The binder covered a broad surface on the beta strands and adjoining loops of a primate CUB domain-containing protein. That surface was rich in aromatic side chains, with a few charged ones among them. The binder was an antibody Fv, made of heavy and light variable domains. All structures and binding outcomes described here were computed, not measured.

Target sequence: MRLSRAFAWPLLCSIATTVKAPFATAPSDCGGHYTDEYGRIFNYAGPKTECVWIIELNPGEIVTVAIPDLKGFACGKEYVEVLDGPPGSESLDRICKAFSTFYYSSSNIITIKYSREPSHPPTFFEIYYFVDAWSTH

Starting design: VH: QITLKESGPTLVKPTQTLTLTCTFSGFSLSNSLNVVSWIRQPPGKALEWLASIWFGDLKFYNPSLKSRLTVTKDTSKNQVVLTMTNMDPVDTATYYCARNYFSYLDYWGQGTLVTVSS VL: DIQMTQSPSSLSTSVGDRVTITCRASQDILEALAWYQQKPGKAPKLLIYDADYLQSGVASRFSGSGSGTDFTFTISSLQPEDVATYFCQQSFTDSYTFGQGTKLEIK

Computed backbone of the complex, before any changes:
Amino acid sequence: MRLSRAFAWPLLCSIATTVKAPFATAPSDCGGHYTDEYGRIFNYAGPKTECVWIIELNPGEIVTVAIPDLKGFACGKEYVEVLDGPPGSESLDRICKAFSTFYYSSSNIITIKYSREPSHPPTFFEIYYFVDAWSTH
Amino acid sequence: QITLKESGPTLVKPTQTLTLTCTFSGFSLSNSLNVVSWIRQPPGKALEWLASIWFGDLKFYNPSLKSRLTVTKDTSKNQVVLTMTNMDPVDTATYYCARNYFSYLDYWGQGTLVTVSS
Amino acid sequence: DIQMTQSPSSLSTSVGDRVTITCRASQDILEALAWYQQKPGKAPKLLIYDADYLQSGVASRFSGSGSGTDFTFTISSLQPEDVATYFCQQSFTDSYTFGQGTKLEIK
């Protein structure tokens, strides 16, 4: 919240240099550890029922997670959970429905979990993550 | 009501630099997760994505054209500007700006035809 | 670089007919595919995203299916206002690529 008013300093440092290669497409694996400043996570389509993606940026950076849509989710049978930190940290939300939904970490780490009942097939989704524009210096 | 409109020259000579402005309304690039993209379409040919400018001034460019493209924004004017250097007759196309819902282009401008000829 | 190949390149059919257009990706793109309609002289309009989800405000006669490399777009009963060129687009990478288009006409 307050970081948006300190735009002058980080904005000057990052304006011309934020041009990056295209987003690294996250592999379609059941979890992983992601350290790129930007990424996309597609859900795992295989037999595992619990997947954990850990996004760890540089110390001092804030992670923003964006969930465009959780269409087709079967509430009660599957969910996505967003944790503010490494696995075991405080839950920001546990959801089976989302549209244009965003989460912000308090530190440089955010964890995304997907869980489904063994009898329910995995539902396709994608999640974006990126360093918060106002936290980059 | 989300709207976008392209403006700029419709006739450019080879080697000149093209500058196009996208003026939009109904959304803001300030403190938001909106994205604006530029796409072109040569007459009778496929659409070609050129560039996108995301929130936080994050920019992406078509790799085959990256050395010729620059995208910038003026959030106070609700404008995004595309600059493309060293224009050639093969760059003759209709140029569109569009709003992204992440990966999908859900609102488009009407397009502006840019002709590159001697 | 993901190539998107549409088939057929053009199609002429009658009002009320079922229309099928295919799009093939040069690699597995999961379900990260959209379909657009472009009427003559107009900008494209998003119809379908994530392979089979209908964009808000789009008529229910339009549908999509597929995953991986092979995708299908269907108009269940062609209407006169559906005369347009239809494009697929992969969104699996941030370097978006489009199919070459399928021009649909009424005979």

Residues are numbered sequentially along each chain, not by an antibody scheme. In the starting model, heavy Leu33, Trp54, Phe55 and Leu58 lay against a group of target aromatics: Tyr38, Phe102, Tyr128 and Phe130. Heavy Tyr101 and Phe102, in CDR-H3, sat around target Pro68. The light chain covered target Phe42 and Phe124 and supplied two salt bridges, from light Asp50 to target Lys71 and from light Asp94 to target Arg40.

## Variant 1: heavy Gly56

Asparagine in place of heavy Gly56, in CDR-H2, was predicted to strengthen binding. The glycine had only grazed target Ala133, and the asparagine did little more, brushing target Phe130 and Ala133. The clearer changes lay elsewhere: heavy Trp54 and light Asp94 both settled against target Tyr38, and the aspartate also formed a hydrogen bond with it.

Asparagine allows a backbone less freedom than glycine, so it may have helped indirectly by steadying the loop. The mutation was carried forward.

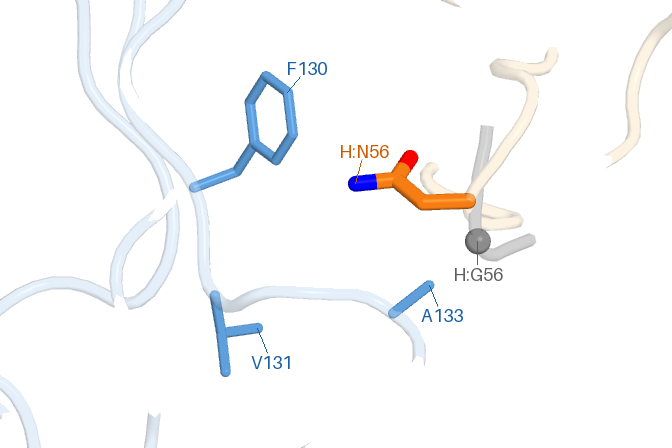
Asparagine (orange) in place of heavy Gly56 (gray), with target Phe130, Val131 and Ala133 in blue. Dashes in these pictures mark polar contacts in a single prediction; the discussion ignores those that don't recur across predictions.

## Variant 2: heavy Phe60

With serine in place of heavy Phe60, also in CDR-H2, the variant scored below the best design so far. In that design the phenylalanine rested on target Tyr38, whereas serine made no lasting contact. Heavy Trp54 and light Asp94 lost their hold on the same tyrosine. A small polar side chain probably could not supply the nonpolar surface that supported this cluster, and Phe60 was kept.

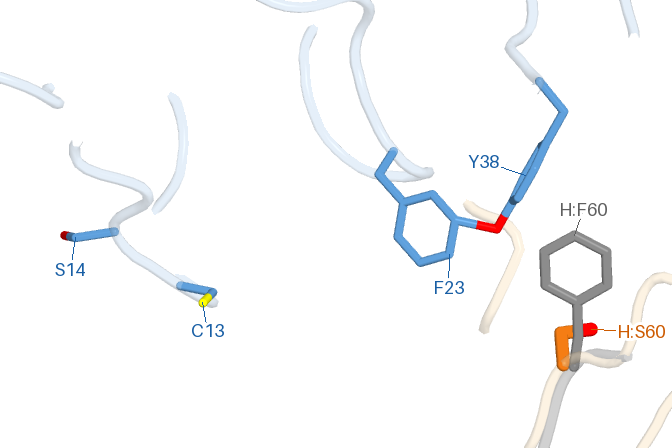
Serine in place of heavy Phe60, with target Cys13, Ser14, Phe23 and Tyr38.

## Variant 3: heavy Phe60

Tyrosine in place of heavy Phe60 came out far behind in the prediction. Although it retained the ring, it too failed to stay in contact with the target, and heavy Trp54 and light Asp94 again parted from target Tyr38.

Tyrosine differs from phenylalanine by a single hydroxyl, which needs extra room and, if buried, a hydrogen-bond partner. This site may have lacked one or both. A seemingly conservative mutation thus carried a large predicted cost, and it was dropped.

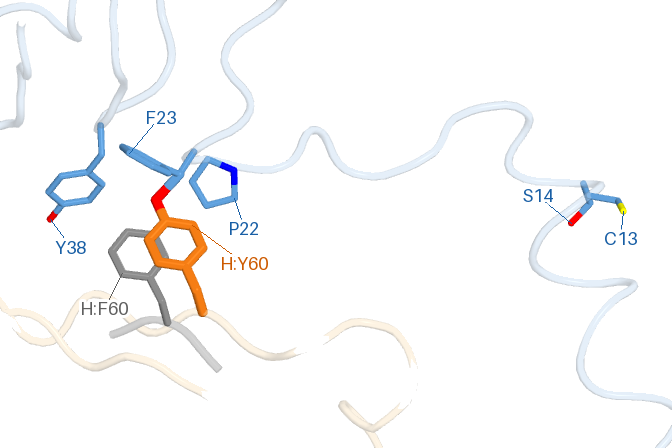
Tyrosine in place of heavy Phe60, with target Cys13, Ser14, Pro22, Phe23 and Tyr38.

## Variant 4: heavy Leu33

Aspartate in place of heavy Leu33, in CDR-H1, was predicted to weaken binding greatly. The leucine had leaned on target Phe102. With aspartate, the antibody could not be placed reliably on the target, so there were no new contacts to interpret. One plausible reading was that the loop had traded its hydrophobic contact for a short, charged side chain, with nothing nearby to make up the loss. Leucine stayed in the design.

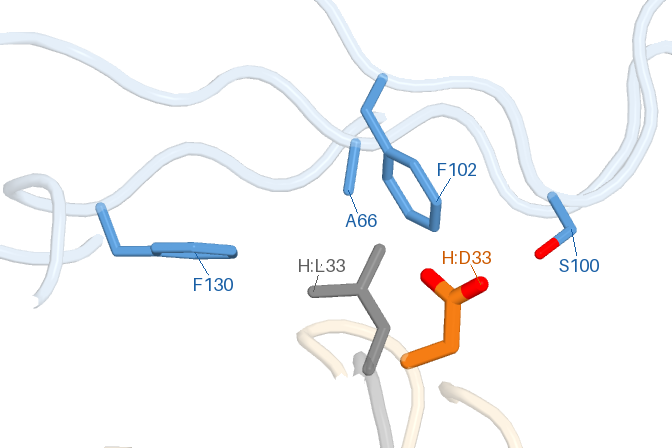
Aspartate in place of heavy Leu33, overlaid on the earlier design's pose, with target Ala66, Ser100, Phe102 and Phe130.

## Variant 5: light Phe92

The variant with proline in place of light Phe92, in CDR-L3, scored far below the best design so far. The phenylalanine had lain against target Pro27 and Phe42 while its backbone formed a hydrogen bond with target Arg40. Proline merely skimmed target Phe23, Ala24 and Arg40. The binder also shifted, light Asp94 lost its salt bridge to target Arg40, and heavy Trp54 left target Tyr38.

Proline restricts backbone geometry, and the spread of the damage suggested a distorted loop more than a missing aromatic ring. The mutation was discarded.

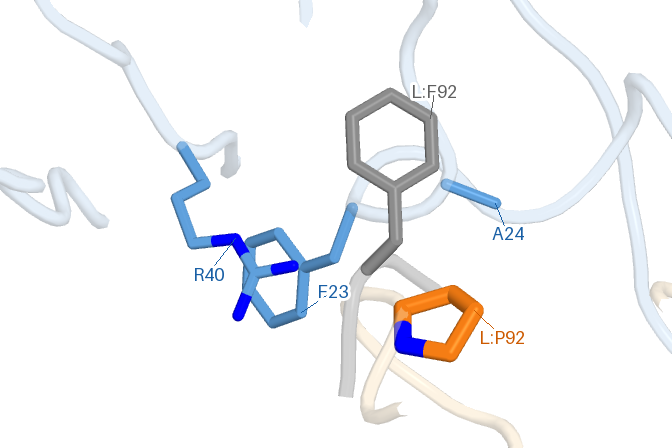
Proline in place of light Phe92, with the old binder overlaid on the new pose and target Phe23, Ala24 and Arg40 shown.

## Variant 6: heavy Tyr104

Arginine in place of heavy Tyr104, in CDR-H3, came out ahead in the prediction. The tyrosine had made no consistent contact, but the arginine formed a salt bridge with target Asp69. Light Asp50 now also lay near that aspartate, a potentially repulsive pairing.

The new bridge probably outweighed any such penalty, as a long, positive side chain put an idle position to use. Arg104 joined heavy Asn56 in the best design so far.

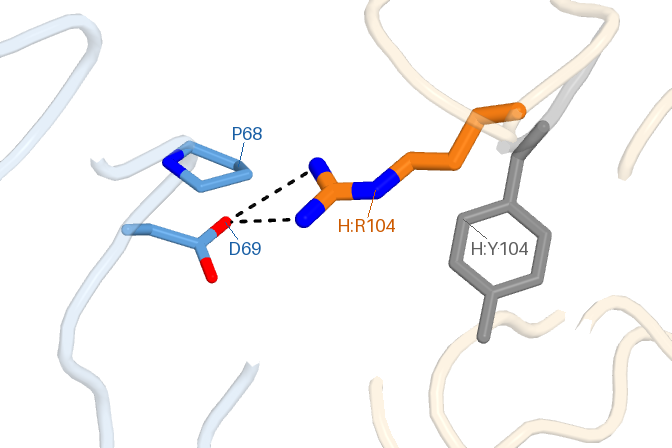
Arginine in place of heavy Tyr104, with target Pro68 and Asp69.

## Variant 7: heavy Phe60

Methionine in place of heavy Phe60 left predicted binding about the same. It lay against target Tyr38 just as the ring had, although light Phe92 and Thr93 lost contact with target Thr25. Unlike serine and tyrosine, methionine is nonpolar along its length, which suggested that this position needed hydrophobic contact more than aromaticity. With no clear gain, phenylalanine remained.

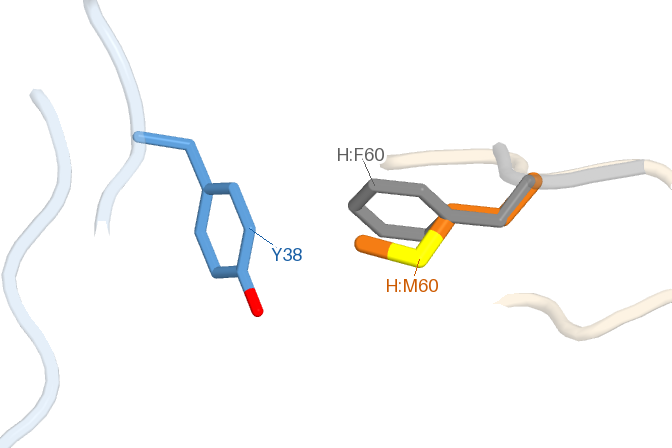
Methionine in place of heavy Phe60, with target Tyr38.

## Variant 8: heavy Asn56

Putting isoleucine in place of heavy Asn56 was predicted to weaken binding. Locally it made the fuller contact, pressing on target Phe130 where asparagine had only brushed that residue, Val131 and Ala133. However, three contacts disappeared: heavy Leu33 with target Phe130, heavy Tyr101 with target Phe99, and light Thr93 with target Thr25.

The branched side chain may have gained its own contact at the expense of the wider fit. Asparagine was retained.

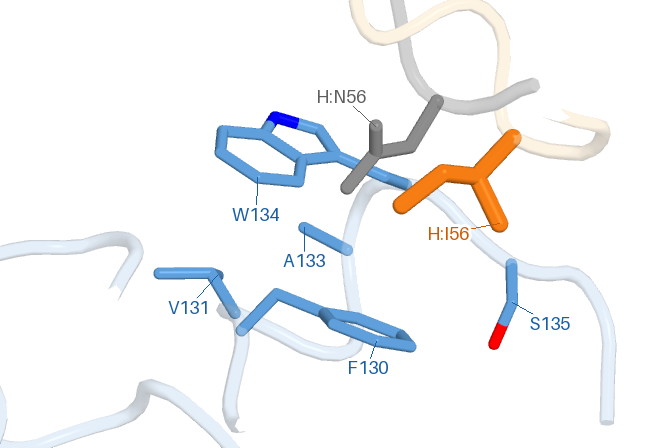
Isoleucine in place of heavy Asn56, with target Phe130, Val131, Ala133, Trp134 and Ser135.

## Variant 9: heavy Ser32 and Leu33

Isoleucine in place of heavy Ser32, together with glutamate in place of heavy Leu33, scored above the best design so far. The two CDR-H1 positions effectively traded roles. Serine had had no stable contact, whereas isoleucine took over the leucine's packing against target Phe102 and Phe130. Glutamate only grazed target Ser100 and Phe102, and heavy Trp54 lost its contact with target Tyr38.

The isoleucine may explain why an acidic residue was tolerated at position 33 when aspartate alone had fared so badly, though glutamate's greater length could also have mattered. Neither mutation was tested alone, so the credit belonged to the pair. Both were carried forward.

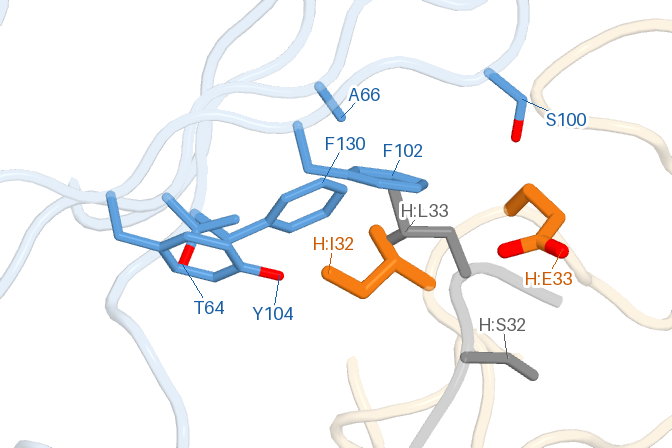
Isoleucine and glutamate in place of heavy Ser32 and Leu33, with target Thr64, Ala66, Ser100, Phe102, Tyr104 and Phe130.

## Variant 10: heavy Phe60

Leucine in place of heavy Phe60 came out roughly level in the prediction. It preserved the contact with target Tyr38, while the backbone hydrogen bond from light Phe92 to target Arg40 was lost. Like methionine, leucine supported the idea that a sizeable nonpolar side chain was enough here. The mutation was not adopted.

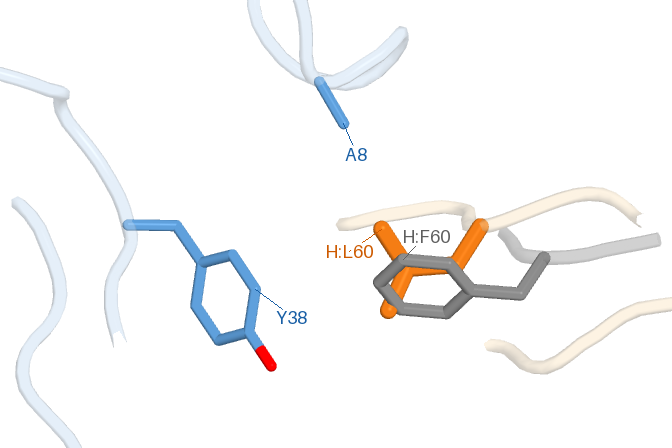
Leucine in place of heavy Phe60, with target Ala8 and Tyr38.

## Variant 11: heavy Phe55 and light Tyr53

Predicted binding hardly changed with tyrosine in place of heavy Phe55 and valine in place of light Tyr53. The new tyrosine, in CDR-H2, still met target Phe130, and the valine, in CDR-L2, still met target Lys71.

Among several rearrangements, light Tyr49 exchanged its contact with target Lys71 for a hydrogen bond to target Asp69, heavy Glu33 settled onto target Phe102, and light Asp28 left target Pro27. The mutations might each have been neutral, or their effects might have cancelled. Neither was kept.

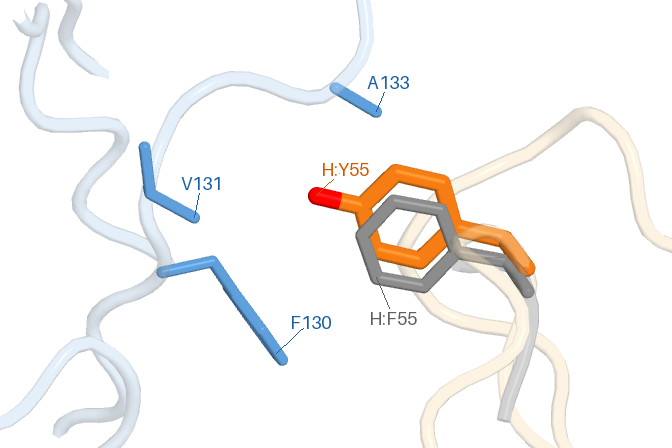
Tyrosine in place of heavy Phe55, with target Phe130, Val131 and Ala133.

## Variant 12: light Phe92

Alanine in place of light Phe92 scored about level with the best design so far. There, the phenylalanine touched target Thr25, Ala26, Pro27 and Phe42 and made its backbone hydrogen bond to target Arg40. Alanine kept only glancing contact with Arg40 and Phe42.

The contacts did not explain why this cost so little. The result did suggest that proline's earlier penalty had come from something beyond losing the ring. Phenylalanine stayed.

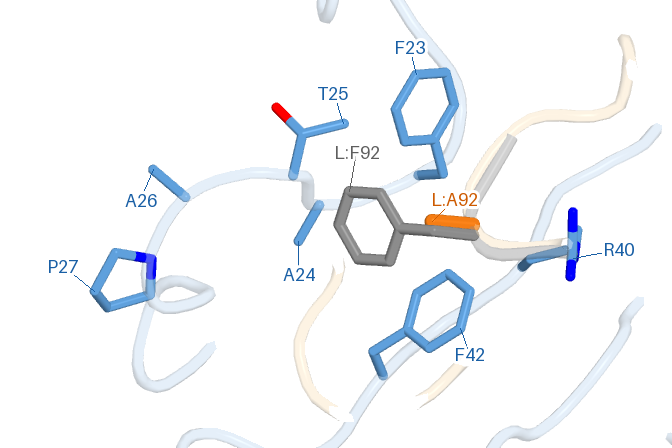
Alanine in place of light Phe92, with target Phe23 to Pro27, Arg40 and Phe42.

## Variant 13: light Phe92

With lysine in place of light Phe92, the prediction was essentially unchanged. Lysine kept the backbone hydrogen bond to target Arg40 and lay against target Phe42, presumably through its hydrocarbon stem. The contacts with target Thr25 to Pro27 fell away, including the one from light Asp28, so covering that loop appeared to matter little. The mutation was not carried forward.

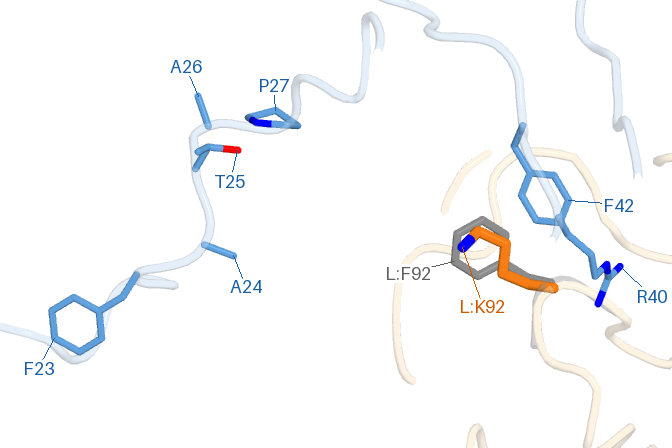
Lysine in place of light Phe92, with target Phe23 to Pro27, Arg40 and Phe42.

## Variant 14: light Glu31

Serine in place of light Glu31, in CDR-L1, came out neither clearly ahead nor behind in the prediction. Both residues touched target Phe124, so the glutamate's charge and length seemed dispensable. Light Tyr53 gained a hydrogen bond to the backbone of target Lys71 without evident net benefit, and glutamate was retained.

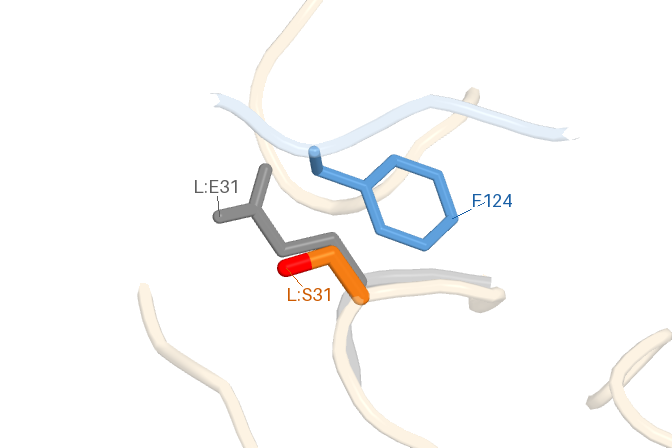
Serine in place of light Glu31, with target Phe124.

## Variant 15: light Asp28

Tyrosine in place of light Asp28, also in CDR-L1, made little difference to predicted binding. Like the aspartate, it rested on target Pro27. The binder shifted, light Phe92 lost its own contact with that proline, and light Tyr53 gained a hydrogen bond to the backbone of target Lys71. Aromatic rings often stack well on proline, but any gain here may have been offset by the rearrangement. Aspartate stayed.

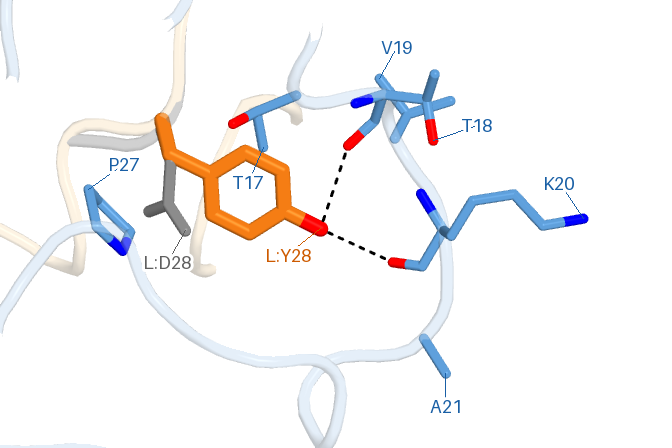
Tyrosine in place of light Asp28, with the old binder overlaid on the new pose and target Thr17 to Ala21 and Pro27 shown.

## What the predictions favored

The best design overall was variant 9, which scored far above the starting design and had a confidently modelled interface. Its four mutations were all in the heavy chain: isoleucine in place of Ser32, glutamate in place of Leu33, asparagine in place of Gly56 and arginine in place of Tyr104.

Final design: VH: QITLKESGPTLVKPTQTLTLTCTFSGFSLSNIENVVSWIRQPPGKALEWLASIWFNDLKFYNPSLKSRLTVTKDTSKNQVVLTMTNMDPVDTATYYCARNYFSRLDYWGQGTLVTVSS VL: DIQMTQSPSSLSTSVGDRVTITCRASQDILEALAWYQQKPGKAPKLLIYDADYLQSGVASRFSGSGSGTDFTFTISSLQPEDVATYFCQQSFTDSYTFGQGTKLEIK

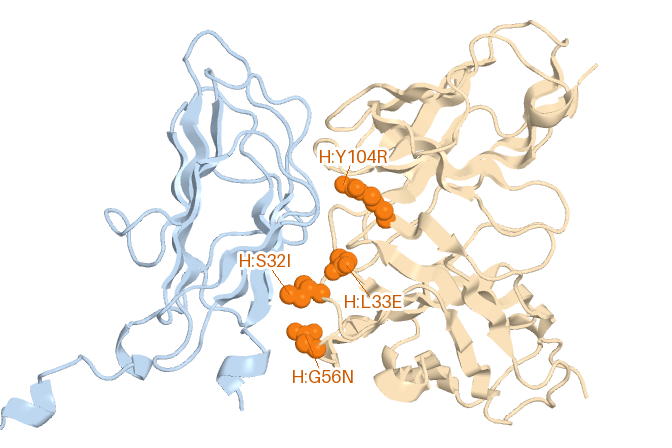
The final complex, with the target in pale blue, the binder in pale orange and the side chains that differ from the start as orange spheres.

The predictions favored nonpolar cover for the target's aromatic surface. Target Phe102 and Phe130 appeared to need a hydrophobic partner in CDR-H1, best supplied by heavy Ile32 paired with Glu33. Target Tyr38 was served about equally by phenylalanine, methionine or leucine at heavy position 60. Heavy Trp54 and Phe55 covered target Tyr128 and Phe130, while heavy Tyr101 and Phe102 gathered around target Pro68, although none of these four was mutated on its own.

Around this packing, the favored design matched charges: heavy Arg104 with target Asp69, light Asp50 with target Lys71, and light Asp94 with target Arg40, which also bonded to the CDR-L3 backbone. At heavy position 56, asparagine was preferred to both glycine and isoleucine. Light positions 28, 31 and 92 accepted quite different side chains without clear gain or loss. The changes to avoid, by these predictions, were serine or tyrosine at heavy position 60, aspartate introduced alone at heavy position 33, and proline at light position 92.